Biochemist: The target is a HEAT repeat domain-containing protein from Prevotella bivia.

Its sequence is: MDLHKDLSRRLHLPEIEERSFELMADEKLQNTFLHLLFHDEDKRVVENVAWIFTHLNSAELYFIHDRCDECIRLAIETKSETLRRLLFTLLLKMPLPKEGVGLELFDFCLEVMILVKHPVGIRAQAIYLAYNLCKDYPELLRELEVNIQQLSYEGLKPGLRHAQRKVLSLIQKTNKL

The starting minibinder is: MEELIREIEALIERLPPKARAYYKRRLQIMKDFIKGVSDPEVRERKEFVLRVLKEQVREELAQ

The two are predicted to dock like this:
Amino acid sequence: MDLHKDLSRRLHLPEIEERSFELMADEKLQNTFLHLLFHDEDKRVVENVAWIFTHLNSAELYFIHDRCDECIRLAIETKSETLRRLLFTLLLKMPLPKEGVGLELFDFCLEVMILVKHPVGIRAQAIYLAYNLCKDYPELLRELEVNIQQLSYEGLKPGLRHAQRKVLSLIQKTNKL
Amino acid sequence: MEELIREIEALIERLPPKARAYYKRRLQIMKDFIKGVSDPEVRERKEFVLRVLKEQVREELAQ
């Protein structure tokens, strides 16, 4: 069976779930999927691999932790909002670097949350990711608190408003003046 | 950065009262934060946020 040809099709949820179970039993398959995620030229293949990974829980994603920097760079650089959403979903489930590319992700999330051109779901994810990246750093928490308040005057969608309120509440409980 | 803030203040004054109050509050939050920050990288990020704020005010004025 040509795995690449199979992944280049439109997949449905049962197929995604089946592949996620296979990944946990097969280290060679894990390495192959990581290669496809980061290096394949076919947009559908990359998105399907990312979608399969989102069906793994935080503990099951251990095999990608050493490649977290590459996930971050791909999430920042991709032109695909679908892929970005999937990668943000993964990044919300795993330990993130506290410096280097982790700070680049923090900066990107601060930018994304205030720009209307990005889908509401991704902007909400950016708020949660930014909090995860900075919750132990009082100076960054203060910056996030200010940045979240810079959302547009009109048209706040309920999901975005919820993320704003929740993270502001978390910051206020942990804020050390 | 002070010139950018003055430009935004001038634009905000042209807004209808509800929008004007909202954007004044947002700008004041940024001004207060910037006063306490010496890190050049943080200040550069806040300049970007101010440019986004300026564009949002311009869009409000175009309505």

All structures and binding effects here are computed predictions, not measurements.

The first step is M30I, in binder helix 2, where methionine rests against the target's Q150. Is predicted affinity enhanced over the starting template?

Structural biologist: No, it is diminished, and the variant cannot be placed reliably on the target. Isoleucine's shape may fit poorly here.

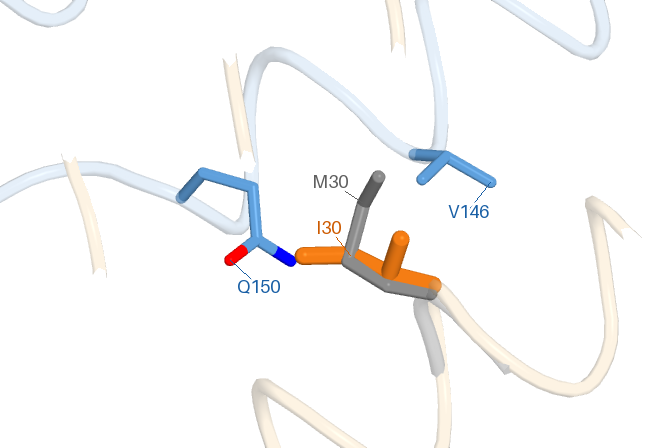
M30I overlaid on the template's pose near target V146 and Q150, with the old side chain gray, the new one orange and target residues blue. Throughout, dashed lines are the polar contacts of just the one model drawn; the text goes by what most predictions agree on, which may be fewer bonds.

Biochemist: M30I/E44R pairs that mutation with one at helix 3's E44, which has no stable target contact. Is it predicted to bind less well than the template?

Structural biologist: Yes, weaker binding is predicted. Again no dependable binding mode emerges, so the arginine does not rescue M30I.

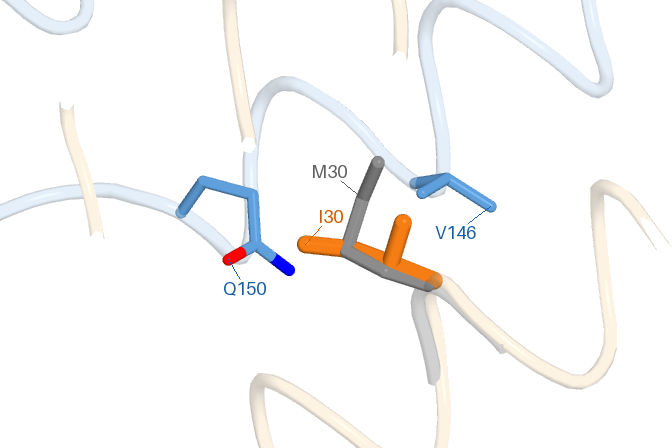
M30I from the double mutant, overlaid near target V146 and Q150.

Biochemist: V42A shortens a helix 3 valine that grazes the target's E143. What is the predicted consequence?

Structural biologist: Reduced binding is predicted, so the template stays. The variant's placement is uncertain, and such a light contact hardly explains the loss.

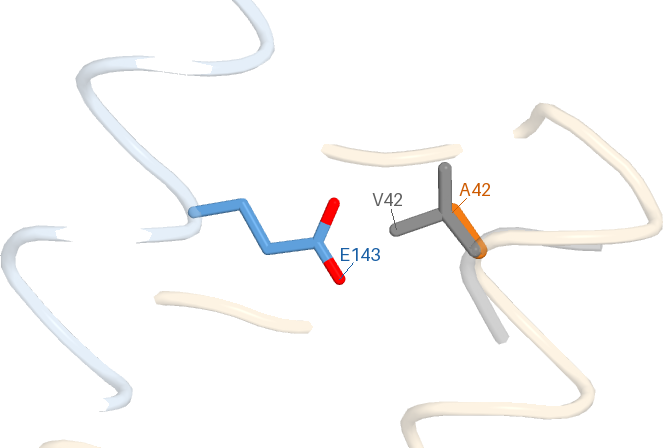
V42A overlaid beside target E143.

Biochemist: Next is Y22E/E44R. In helix 2, Y22 hydrogen-bonds to the target's L151 backbone and lies against S152 and Y153, while E44 has no steady partner. Does this variant retain less predicted affinity?

Structural biologist: No, it holds far more and becomes the template. R44 forms a salt bridge with target D107, while E22 only brushes target Y153. The binder's Y23 leaves Y153, and its R26 loses hydrogen bonds to the Q150 side chain and L151 backbone. Pairing opposite charges plausibly helps, but this step cannot divide the credit between the mutations.

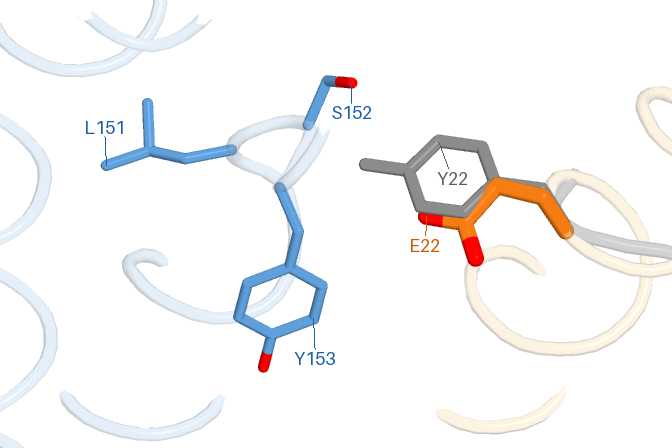
Y22E beside target L151, S152 and Y153.

Biochemist: R26W/F48M alters both helices. R26 lies against target Q150 and makes backbone hydrogen bonds with it, while F48 covers target E111, I114 and L115. Is predicted binding preserved?

Structural biologist: No, it is greatly reduced, with no trustworthy arrangement of the complex. Tryptophan may suit the polar site poorly, or methionine may be a poor substitute for the ring's broad face.

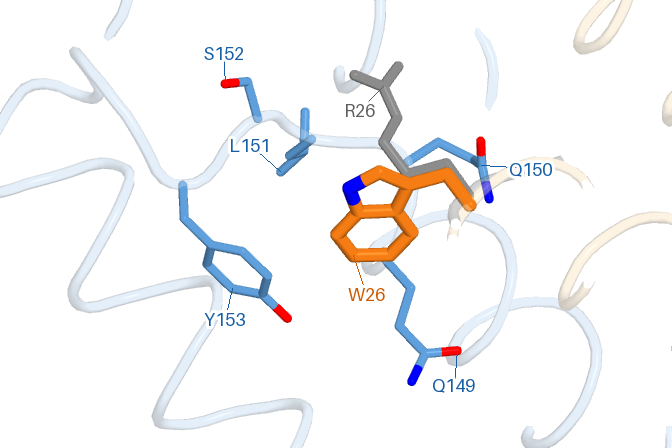
R26W overlaid near target Q149, Q150, L151, S152 and Y153.

Biochemist: M30V shortens the methionine lying against target Q150. Does it show enhanced affinity in the predictions?

Structural biologist: Yes, enhanced, and it is carried forward in the template. V30 only skims target V146 and Q150, but the binder's K46 gains contact with V146 and a hydrogen bond to the target's E143 backbone. A compact nonpolar residue may let its neighbours settle closer. Isoleucine is perhaps too bulky, though it appears on a different template.

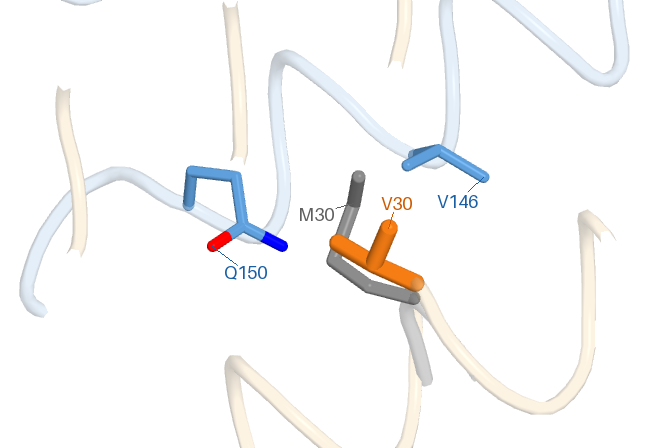
M30V beside target V146 and Q150.

Biochemist: R26Q replaces the arginine that lies along target Q150 and hydrogen-bonds with it. Should we expect it to bind less well?

Structural biologist: Yes, much weaker binding is expected, and no convincing complex forms. Glutamine can hydrogen-bond too, so arginine's reach or charge probably matters.

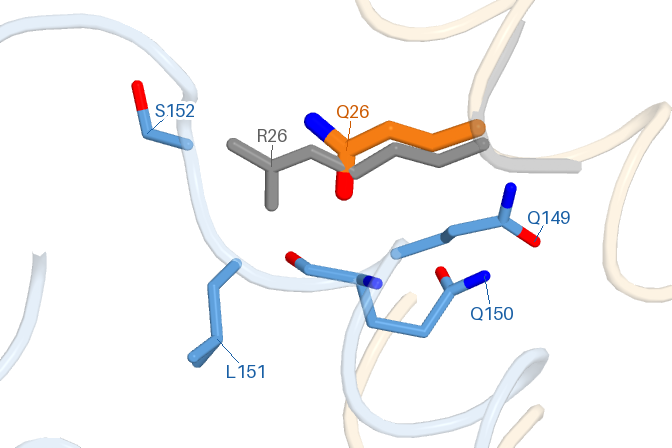
R26Q overlaid near target Q149, Q150, L151 and S152.

Biochemist: V30S puts a hydroxyl where valine lightly meets target V146 and Q150. How would you summarise the effect?

Structural biologist: Sharply reduced predicted binding. S30 hydrogen-bonds to Q150, but the binder's K46 loses its salt bridge and backbone hydrogen bond to target E143, along with its V146 contact. Being small is apparently not enough, and the position seems to need nonpolar character too.

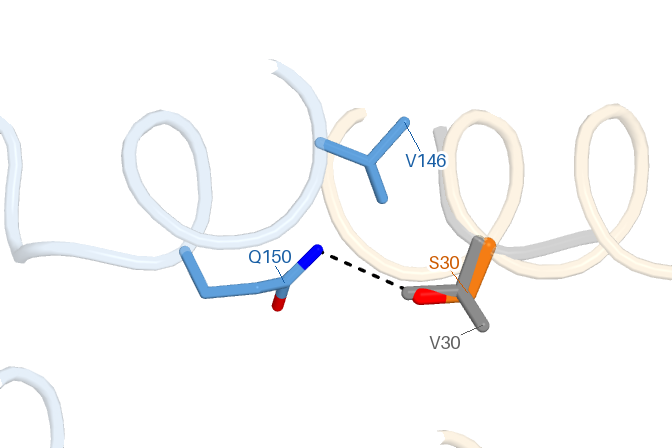
V30S beside target V146 and Q150.

Biochemist: K46M changes that helix 3 lysine, which salt-bridges to target E143, hydrogen-bonds to its backbone and to N147, and leans on E143 and V146. Is less predicted affinity retained?

Structural biologist: Yes, it is predicted to retain less. Methionine keeps the packing against E143 and V146 but none of the polar bonds, and the binder's V49 loses target I114. The charged tip likely supplies what a similarly long neutral chain cannot.

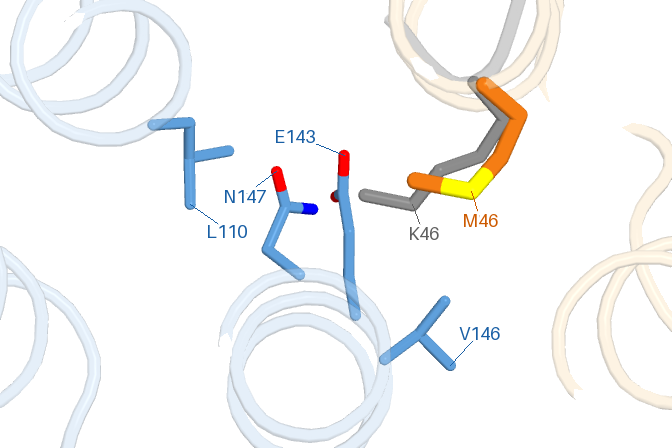
K46M among target L110, E143, V146 and N147.

Biochemist: V42K puts a positive charge where the template's valine now sits against target E143. Is modelled binding preserved?

Structural biologist: No, it is predicted to fall steeply. The binder has no reliable placement, so no salt bridge can be assumed. Taken with V42A, this suggests that valine's shape matters more than an opposite charge.

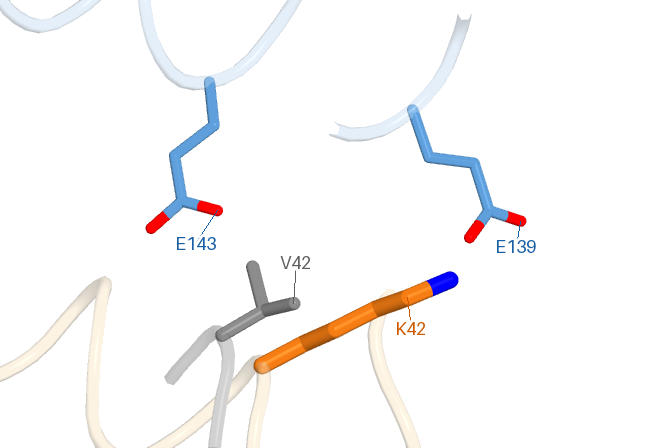
V42K near target E139 and E143.

Biochemist: K46G/V52L removes the side chain engaging target E143, V146 and N147, and enlarges a helix 3 valine touching target I114. Is modelled affinity enhanced?

Structural biologist: No, it is greatly diminished, and the binder shifts. G46 has no stable contact, and L52 meets target L110 and E111. The binder's F48 gains target D107 and L110, its R45 moves its packing from D107 to E143, and its I29 and V42 lose Q149 and E143 respectively. Glycine may both remove an anchor and loosen the helix, but leucine could share the blame.

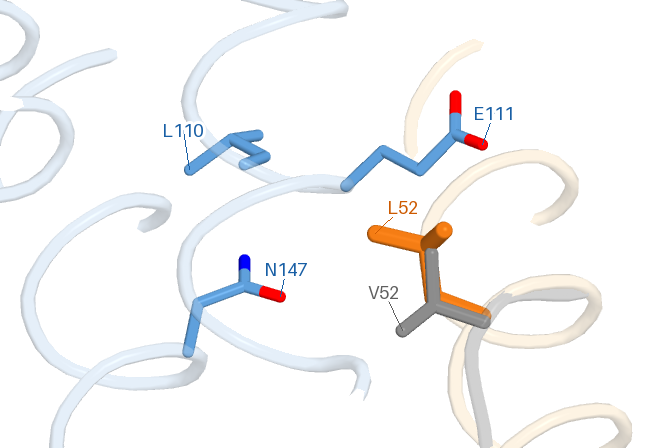
V52L near target L110, E111 and N147, with the old binder laid onto the new pose.

Biochemist: V49T/Q56E lies in helix 3, where V49 nestles against target I114 and Q150, and Q56 just reaches I114. Is the variant expected to bind less well?

Structural biologist: Yes, far weaker binding is predicted. Both positions keep those contacts, T49 adds a hydrogen bond to target N147, and the binder's V30 meets Q150 more fully. However, its K46 loses V146 and the E143 backbone bond. Burying a hydroxyl or adding a negative charge could be costly, and the two cannot be separated here.

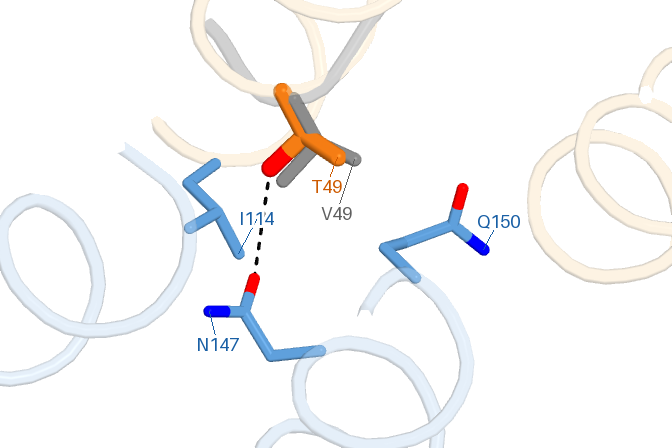
V49T among target I114, N147 and Q150.

Biochemist: I29N makes a helix 2 residue polar where it rests on target V146 and Q149. Does it retain less computed affinity?

Structural biologist: Yes, far less, by prediction. N29 hydrogen-bonds to Q149 but gives up the packing. The binder's V42 also loses target E143, and its K46 loses V146 and the E143 backbone bond. As with V30S, a new hydrogen bond seems poor payment for nonpolar contact, perhaps because polar groups must shed water to form it.

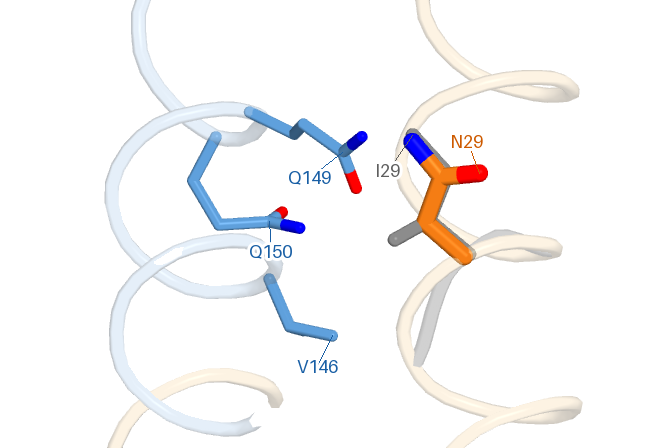
I29N beside target V146, Q149 and Q150.

Biochemist: I29V/V42T trims that same isoleucine and adds a hydroxyl where valine meets target E143. Is predicted binding preserved?

Structural biologist: No, it is greatly reduced, leaving the binding mode unresolved. Both mutations look conservative, yet shorter reach at 29, polarity at 42 or both may spoil the fit.

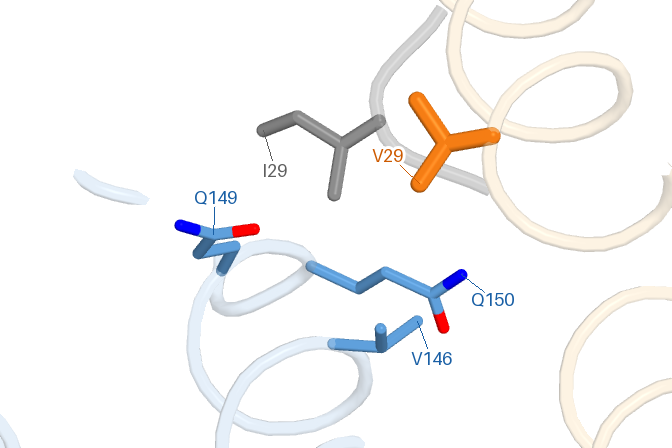
I29V near target V146, Q149 and Q150.

Biochemist: E22Q neutralises a glutamate that only grazes target S152 and Y153. Is computed affinity enhanced over the template?

Structural biologist: No, it is much diminished, and the binder's position becomes uncertain. The side chains are similar in size, which suggests that the charge matters, but the contacts do not explain why.

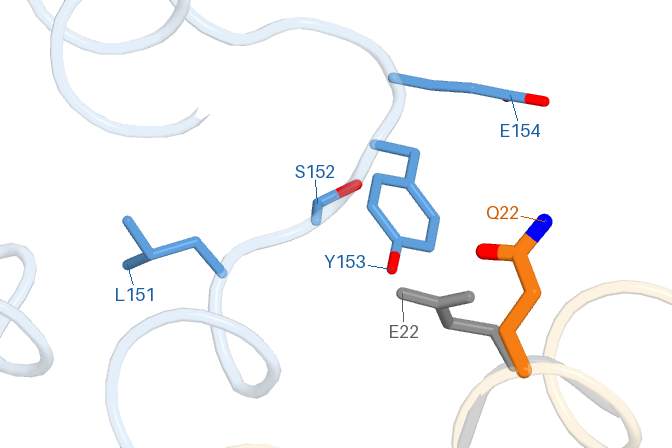
E22Q overlaid near target L151, S152, Y153 and E154.

Biochemist: V42H/F48R replaces the valine against target E143 and the ring over target E111, I114 and L115. Would you expect poorer binding?

Structural biologist: Yes, far poorer binding is expected, with no well-defined complex. Arginine may be ill suited to nonpolar I114 and L115 despite the nearby E111, and histidine may not fit at 42. Neither effect is isolated.

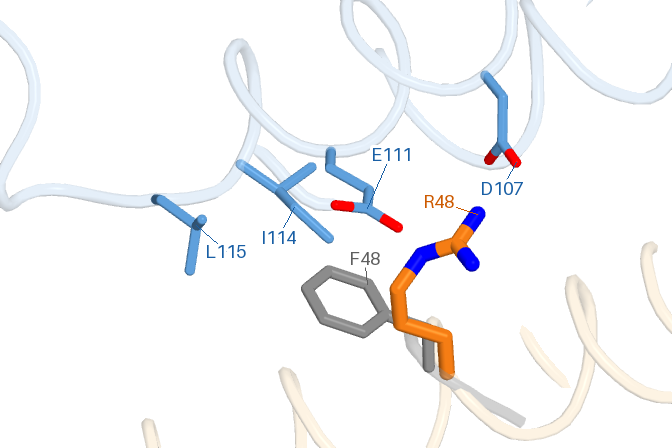
F48R overlaid near target D107, E111, I114 and L115.

Biochemist: Which design ranks highest overall?

Structural biologist: Y22E/M30V/E44R, which has a confidently modelled interface and is predicted to bind far better than the start.

Its sequence is: MEELIREIEALIERLPPKARAEYKRRLQIVKDFIKGVSDPEVRRRKEFVLRVLKEQVREELAQ

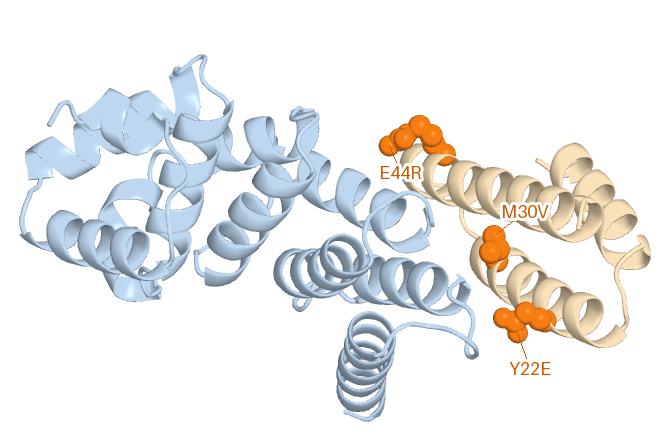
The whole final complex, with the target pale blue, the binder pale orange and side chains that differ from the start as orange spheres.

Biochemist: What does this target want from a binder?

Structural biologist: The predictions favor nonpolar packing from two helices, supported by well-placed charges. On binder helix 2, I29 and aromatic F33 cover the target's surface around V146, small nonpolar V30 sits alongside, and long, basic R26 engages target Q150. The binder's K18 pairs with target E154 and its R25 rests on Y153, while position 22 prefers glutamate to glutamine.

On helix 3, they favor nonpolar F48, V49 and V52 around target I114, and valine at 42 against E143. Basic residues meet the target's acids, R44 at D107 and R45 and K46 at E143, with K46 also reaching V146 and N147.

They argue against small polar residues at 29 and 30, removing the charge at 22, 26 or 46, and replacing V42. An added hydrogen bond is not favored when it comes at the cost of the contacts around the binder's K46.